Reading a nanobody interface on a Nonomuraea cupin

The binder covers a patch of beta strands and their bordering loops on a cupin domain-containing protein from Nonomuraea. The strands offer small hydrophobic side chains, with charged and polar groups scattered around them. The binder is a nanobody, and both chains are numbered sequentially, not by an antibody scheme. All structures and effects here come from computation, not from experiment.

Target: MNEFCGPLRLGYDAAVVSSSGLAVTEVRELPAPFKCALFTVPQGATTELDQHDVAEMWFIHHGSGTLLSDGEELAVRAGDAIHFPGRVPHQLRNTGGEPLEVFSVWWQE

Starting nanobody: QVQLVESGGGLVQAGGSLRLSCAASGSILSDYTSGWYRQAPGKQRELVAAILTTGSILYADSVKGRFTLSRDNAKNTVYLQMNSLKPEDTAVYYCNVKLGGNYWGQGTQVTVSS

Predicted complex (target, then binder):
Amino acid sequence: MNEFCGPLRLGYDAAVVSSSGLAVTEVRELPAPFKCALFTVPQGATTELDQHDVAEMWFIHHGSGTLLSDGEELAVRAGDAIHFPGRVPHQLRNTGGEPLEVFSVWWQE
Amino acid sequence: QVQLVESGGGLVQAGGSLRLSCAASGSILSDYTSGWYRQAPGKQRELVAAILTTGSILYADSVKGRFTLSRDNAKNTVYLQMNSLKPEDTAVYYCNVKLGGNYWGQGTQVTVSS
């Protein structure tokens, strides 16, 4: 993947839905040095505690919630961008009245 | 095309352990979400464990603490270590890769006797 061959409308892989209702849909075959996904946290749900080597950014697309990360709580809402260095634990609680939709981008540091 | 070959199923007494393997060809597993689902007779296929491309692992609540998903990228193989098995774990276990749609192995039977 060394040259951009014009704009492509990319598809998504089939979703993974966890028991908490977290739904993760990764962008298929992204020709980039990063990966990305849409994830959705249903009203009233909290994601599993997550931690991984890759660095990650969240762009809050819709809804609002509370981010728990490394012992801190941060209110988040549509329009926010949040960055996690690798290995920083994080968990998202949907404290709003709507599905909380997040675009996520991650890469190896 | 993607081929997934499961192995490691069988009959085991409650409390015992089994290790399932899924060797993949035709794709690199680390580029995609992969894992294991299971289906008991008369029930819908359900998630057991999945590893996302972030490296995050999601487990069904019913297996947390007992099952461990892992992946060996050099062997292009995903494993499910199943400990403290219960009769309720009896099912056909399917390897899964998310590549546009769902890709499934042939399934391997796990039977846990009481």
């Amino acid at each position: 993947m060394n040259e951009f061959c014009g704009p492509l409308r990319l598809g998504y892989d089939a979703a993974v839905v966890s028991s908490s209702g977290l739904a993760v849909t990764e962008v298929r075959e992204l020709p980039a040095p990063f990966k990305c996904a849409l994830f959705t946290v249903p009203q009233g749900a909290t994601t599993e505690l997550d931690q991984h080597d890759v660095a990650e950014m969240w762009f809050i697309h819709h809804g609002s919630g509370t981010l728990l990360s490394d012992g801190e709580e941060l209110a988040v809402r549509a329009g926010d961008a949040i960055h996690f260095p690798g290995r920083v634990p994080h968990q998202l609680r949907n404290t709003g009245g709507e599905p909380l939709e997040v675009f996520s981008v991650w890469w190896q540091e | 095309q993607v081929q997934l070959v499961e192995s490691g199923g069988g009959l085991v007494q409650a409390g015992g352990s089994l290790r399932l393997s899924c060797a993949a060809s035709g794709s690199i597993l680390s580029d995609y979400t992969s894992g294991w689902y299971r289906q008991a007779p008369g029930k819908q296929r359900e998630l057991v464990a999945a590893i996302l491309t972030t490296g995050s692992i999601l487990y069904a609540d019913s297996v947390k603490g007992r099952f461990t998903l892992s992946r060996d990228n050099a062997k292009n193989t995903v494993y499910l270590q199943m400990n403290s098995l219960k009769p309720e774990d009896t099912a056909v276990y399917y390897c899964n890769v998310k590549l546009g749609g769902n890709y499934w192995g042939q399934g391997t039977q796990v039977t846990v006797s009481s």

At the outset, the binder's CDR1 makes hydrogen bonds from the D31 backbone to target K35 and from T33 to target E26. In CDR2, L52 rests on target V16 and V24, T53 also bonds to E26, and S56 bonds to target D50. CDR3 runs along the target from D13 to V16, and framework D61 reaches target S19. Each candidate is made from the best design so far, the parent, and compared with it.

The first candidate changes T to K at position 54 and Y to Q at position 59, both in CDR2, and G to R at position 101 in CDR3. T54 lies against target H52 and W106, while Y59 only grazes target S19 and G101 target A14. The candidate is predicted to bind better and becomes the parent. K54 keeps both ring contacts and adds a salt bridge with target E56, and binder L58 now meets target V16. Q59 and R101 remain marginal. Lysine plausibly suits this site, with a hydrocarbon stem for the rings and a charged tip for the acid, though the three changes share the credit.

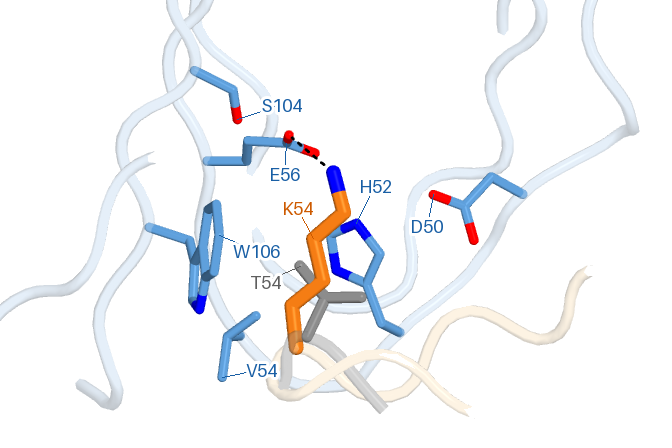
T to K at position 54 near target H52, E56 and W106, with the old side chain gray, the new one orange and target residues blue. Each close-up shows one of several predicted models, with close polar atoms joined by dashes; the discussion ignores those that don't recur across predictions.

Next come K to D at position 54, Q to Y at position 59 and R to G at position 101. The lysine bridges to target E56, and the other two sit at the fringe. This candidate scores far below the parent, and the model cannot place it reliably. Since positions 59 and 101 are simply restored, it differs from the starting design only by the aspartate, which probably suffers from facing the acidic E56 and D50.

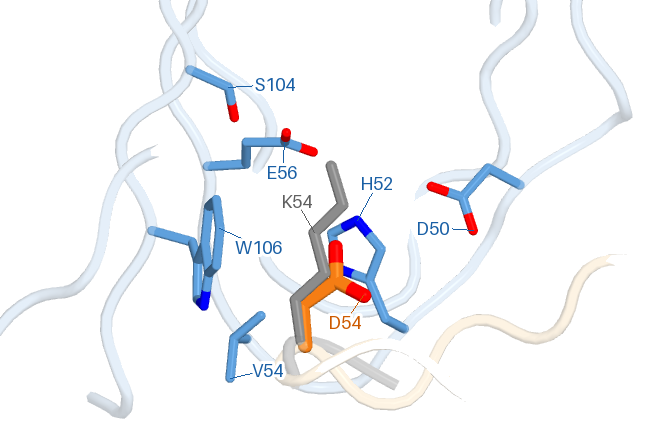
K to D at position 54, laid onto the parent's pose, with target D50, H52, E56 and W106.

In CDR3, G to V at position 100 replaces a glycine whose backbone hydrogen-bonds to target D13 and A14. The change is predicted to be very harmful. The valine backbone bonds to target R28 instead, and distant contacts move: binder K64 pairs with target E48, while L52 leaves V16 and L58 leaves S18. A branched side chain may fit this loop poorly enough to shift the whole binder.

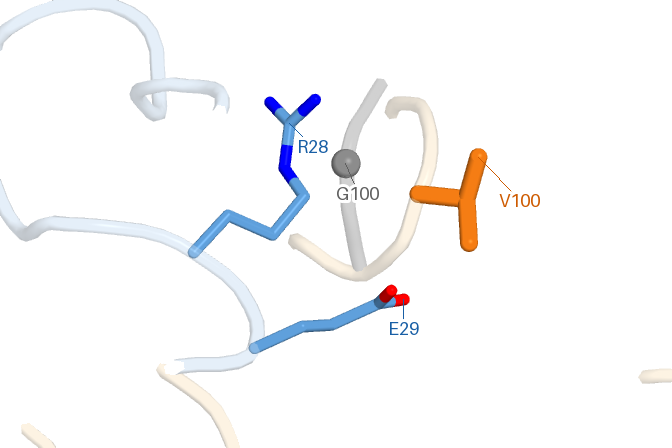
G to V at position 100, with the old binder laid onto the new pose, beside target R28 and E29.

The following candidate combines L to R at position 52, G to L at position 55 and K to I at position 98. L52 covers target V16 and V24, and G55 skims target H52. K98, in CDR3, lies along target A14, A15 and V16 and bonds to the A15 backbone. Predicted binding is much weaker, with no dependable pose. A charge on the valines and the loss of the lysine's bond are both plausible costs, but they cannot be separated.

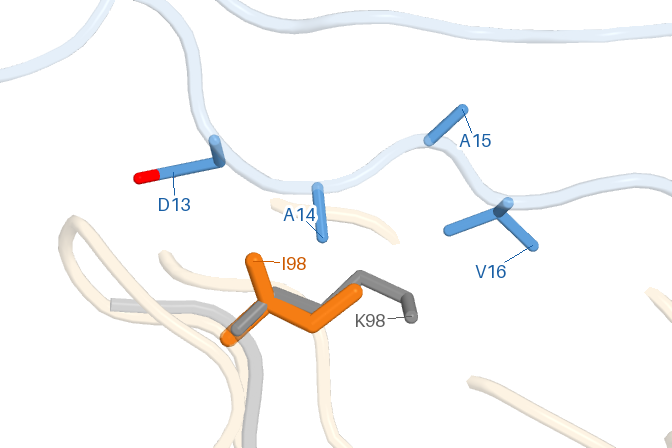
K to I at position 98, laid onto the parent's pose, along target D13 to V16.

L to F at position 58 alters a CDR2 residue that touches target V16 and S18. This one is predicted to bind more tightly and is carried forward. The phenylalanine keeps those neighbors and extends to V17, L22 and V24, although binder D61 loses a backbone hydrogen bond to target S19. The broad ring probably covers more of the hydrophobic strand surface than leucine can.

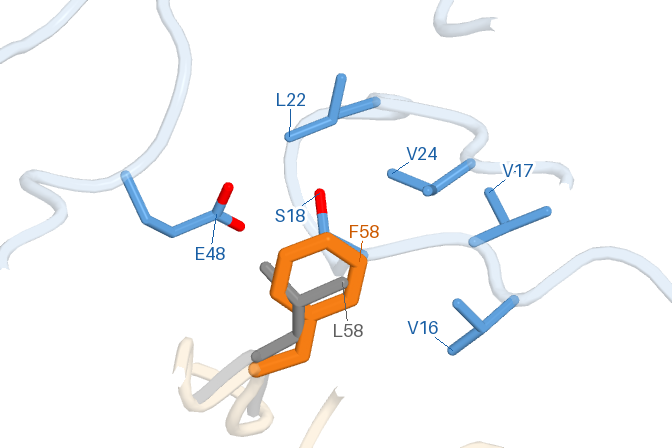
L to F at position 58, with target V16, V17, S18, L22 and V24.

S to V at position 56 replaces the CDR2 hydroxyl that bonds to target D50. The complex is predicted to be strongly destabilized. Valine still touches D50 but cannot donate a hydrogen bond from its side chain, and a new salt bridge from binder K54 to D50 does not compensate. Setting a nonpolar group against the carboxylate is the likely penalty.

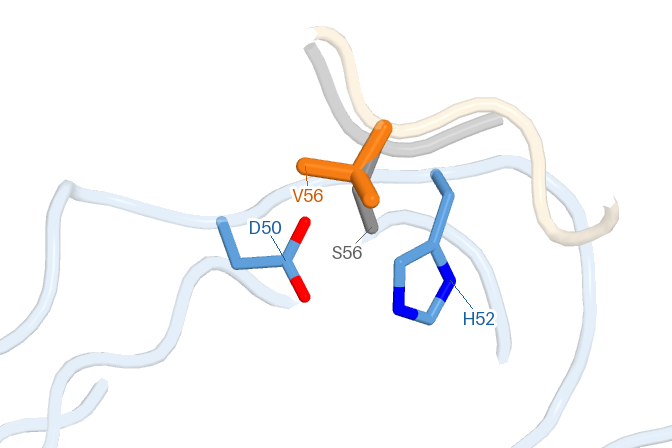
S to V at position 56, next to target D50 and H52.

With L to G at position 52, the side chain over target V16 and V24 is removed. The candidate is predicted to bind far worse. Glycine only brushes target E26, and binder F58 loses contact with target V17 and S18. The leucine thus seems both to cover the valines and to help seat the neighboring ring.

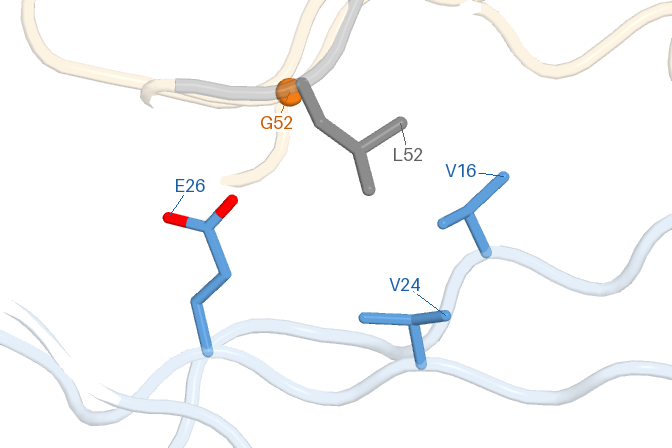
L to G at position 52, with target V16, V24 and E26.

G to L at position 100 again replaces the glycine bonded to target D13 and A14. It scores far below the parent. The leucine leans on target R28, while binder L99 takes over the backbone bond to A14 and also meets R28. As with valine, a hydrophobic group may be out of place at this charged edge.

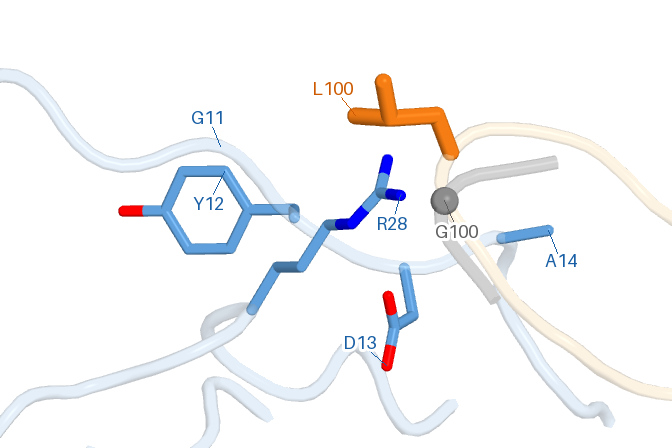
G to L at position 100, with target Y12, D13, A14 and R28.

Another candidate pairs L to M at position 52, over target V16 and V24, with K to L at position 98, along target A14 to V16. Together they are predicted to be very harmful. Methionine still reaches both valines, but L98 touches only D13 and A14 and lacks the bond to A15. Binder T33 also loses target V16, and F58 loses V17. The packing around V16 appears to loosen, though neither change can be blamed alone.

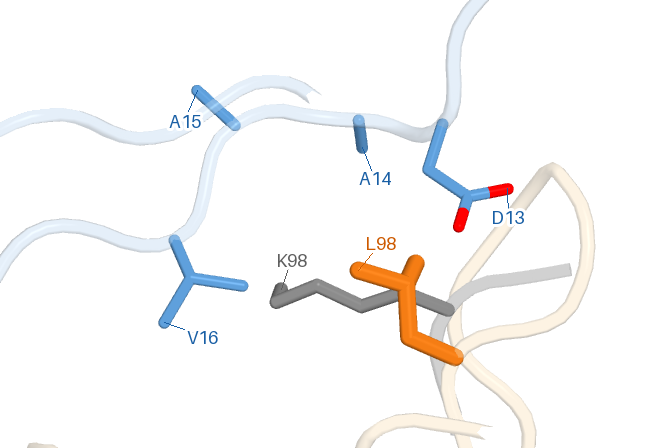
K to L at position 98, with target D13, A14, A15 and V16.

G to H at position 100 puts a polar ring in place of the glycine bonded to target D13 and A14. The change is predicted to be harmless, scoring about level with the parent, which is retained. Histidine rests on target R28, binder L99 picks up the backbone bond to A14, and D61 loses its hydrogen bond to target S19. These contacts resemble those with leucine and do not explain the difference, though polarity might. Glycine itself is evidently not essential in the model.

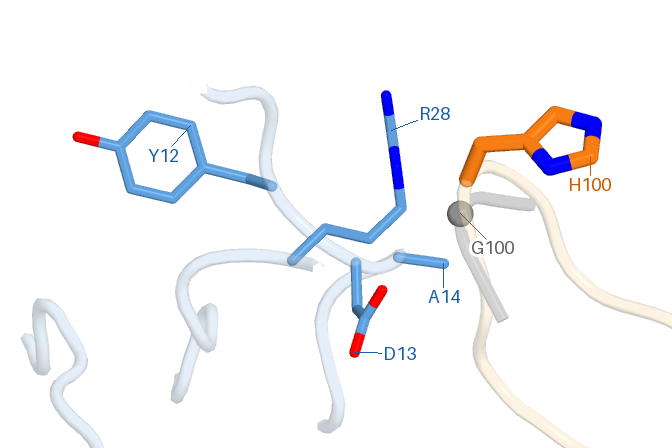
G to H at position 100, with target Y12, D13, A14 and R28.

The next candidate carries L to V at position 52, T to S at position 53 and G to K at position 100. In the parent, L52 covers the target valines, T53 touches and bonds to target E26, and G100 bonds to D13 and A14. It is predicted to bind much more weakly, and its placement is uncertain. Shortening two adjacent CDR2 side chains may leave a gap, and lysine could be repelled by target R28, but both ideas are conjecture.

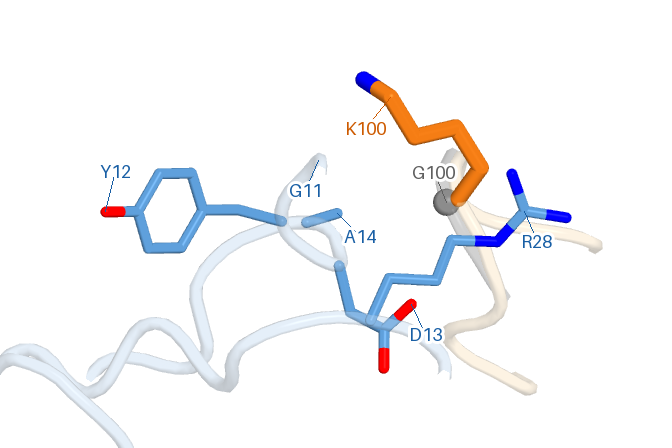
G to K at position 100, laid onto the parent's pose, near target D13, A14 and R28.

L to Q at position 52, K to D at position 54 and G to L at position 100 then alter the residues that meet the target's valines, E56, and D13 and A14, respectively. The result scores far below the parent, without a trustworthy pose. Leucine at 100 is already costly alone and aspartate at 54 is suspect, so little can be learned about the glutamine.

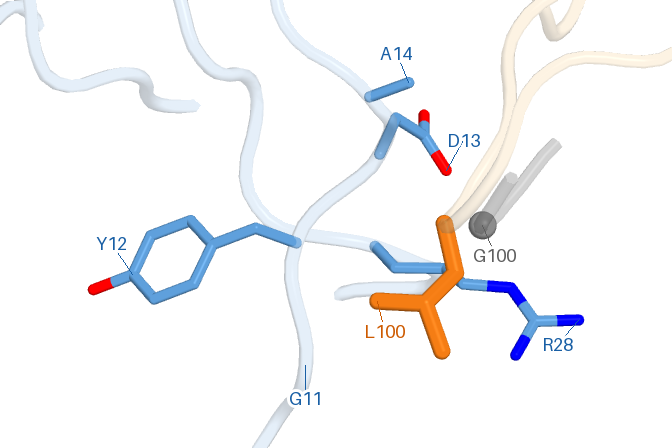
G to L at position 100, laid onto the parent's pose, near target D13, A14 and R28.

Y to H at position 32, in CDR1, arrives with G to D at position 100. The tyrosine only skims target D13 and E29, while the glycine bonds to D13 and A14. The pair is predicted to stabilize the complex, and this candidate becomes the parent. H32 lies against D13 and hydrogen-bonds to it. D100 makes only glancing contact with target Y12, D13 and R28, binder L99 supplies the backbone bond to A14, and D61 lets go of S19. The histidine's bond is an appealing explanation, and aspartate may suit the nearby arginine, but neither change is tested alone.

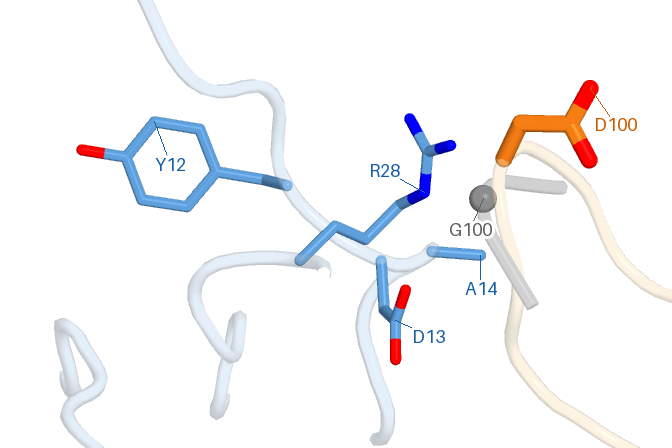
G to D at position 100, with target Y12, D13, A14 and R28.

In CDR3, K to Q at position 98 is joined by L to H at position 99. K98 lies along target A14 to V16 and bonds to A15, and L99 pairs its backbone with A14. This candidate is predicted to bind worse. H99 preserves the backbone pairing, and both it and binder H32 touch target R28. Q98, however, loses A15, and binder T33 loses its bond to target E26. Those missing hydrogen bonds may outweigh the added contact.

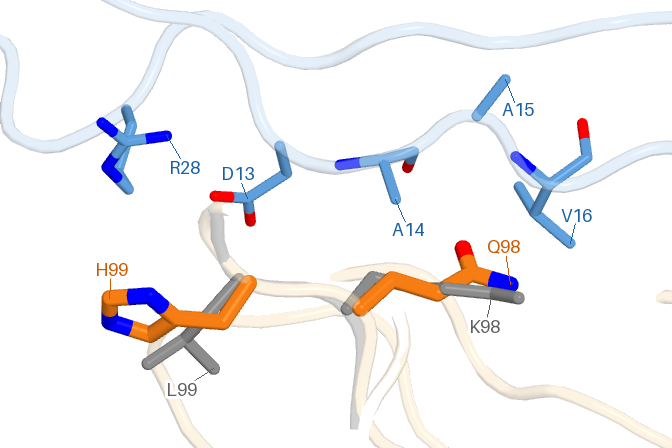
K to Q at position 98 and L to H at position 99, with target D13 to V16 and R28.

D to V at position 31 and S to E at position 56 affect the backbone bond to target K35 and the hydroxyl bond to target D50. The predicted effect is strongly destabilizing. V31 only brushes D13 and K35, and the new glutamate presses its negative charge against D50. Binder K54 gains a salt bridge to D50 but loses its packing against target E56, and T33 loses its bond to E26. Repulsion is a likely contributor, with the share of position 31 unknown.

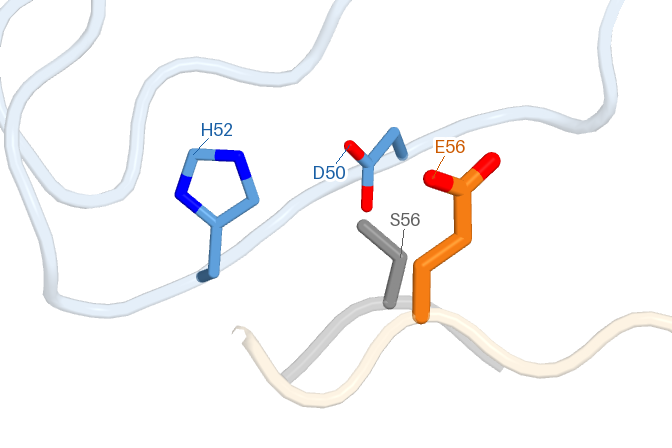
S to E at position 56, next to target D50 and H52.

K to L at position 98 now appears alone, replacing the lysine that follows target A14 to V16 and bonds to A15. It scores below the parent. Leucine keeps A14 and V16 but loses A15, suggesting that lysine's reach and terminal amine both matter. The drop is smaller than when methionine at 52 accompanied it, which hints at a cost for methionine, although the parents differ.

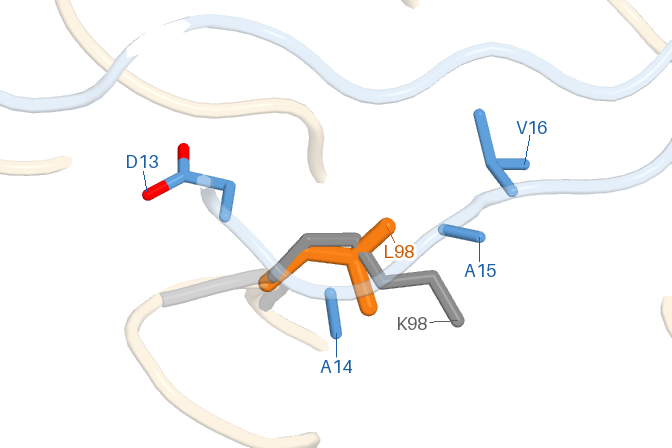
K to L at position 98, along target D13 to V16.

D to E at position 31 comes with R to K at position 101 and N to G at position 102. The D31 backbone bonds to target K35, and the two CDR3 residues just graze target A14. This candidate is predicted to bind more weakly. E31 forms a salt bridge with K35 in place of the backbone bond, and positions 101 and 102 stay peripheral. Binder L99 gives up its bond to A14, while the K98 and D100 backbones bond there and D100 also bonds to D13. The contacts do not account for the decline.

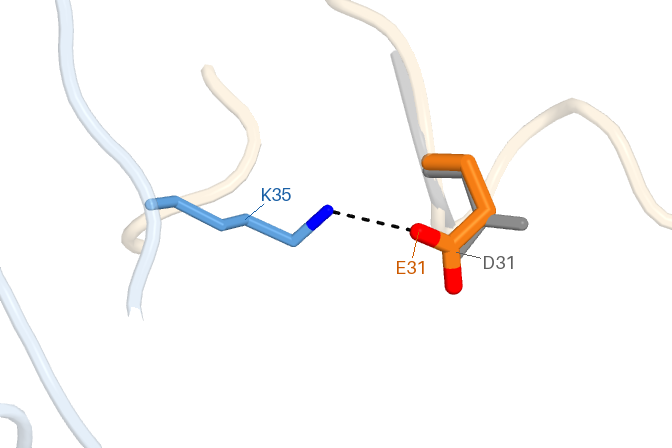
D to E at position 31, beside target K35.

The best design overall is the parent established by the changes at positions 32 and 100. It differs from the start by H32, K54, F58, Q59, D100 and R101, and is predicted to bind far better, with a confidently modelled interface.

Final nanobody: QVQLVESGGGLVQAGGSLRLSCAASGSILSDHTSGWYRQAPGKQRELVAAILTKGSIFQADSVKGRFTLSRDNAKNTVYLQMNSLKPEDTAVYYCNVKLDRNYWGQGTQVTVSS

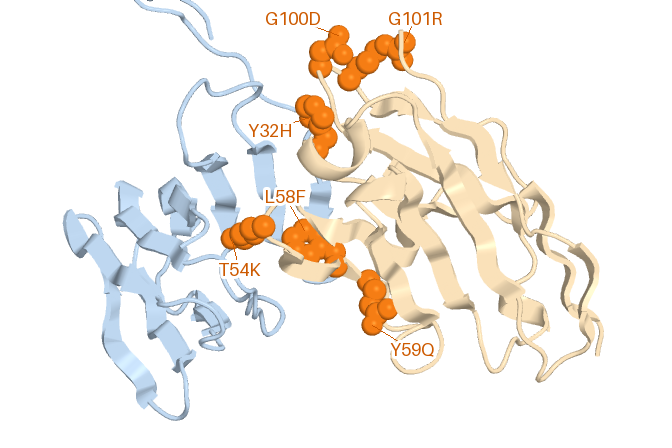
The whole final complex, with the target pale blue, the binder pale orange and side chains that differ from the start as orange spheres.

The predictions favor a hydrophobic center with well-matched polar groups around it. Binder L52 and an aromatic F58 cover the target surface around V16 and V24. Position 56 needs a small hydrogen-bond donor for target D50, and lysine at 98 suits the A15 backbone. With less direct evidence, lysine is favored at 54, beside target W106 and E56, and histidine at 32, facing D13. The favored design also retains T33 and T53 against target E26, and backbone bonds from position 31 to K35 and from CDR3 to A14. Position 100 accepts glycine, histidine or, alongside H32, aspartate. The predictions argue against valine or leucine there, against stripping the side chain from 52, against leucine at 98 or valine at 56, and probably against acids at 54 or 56, where the target is already negative.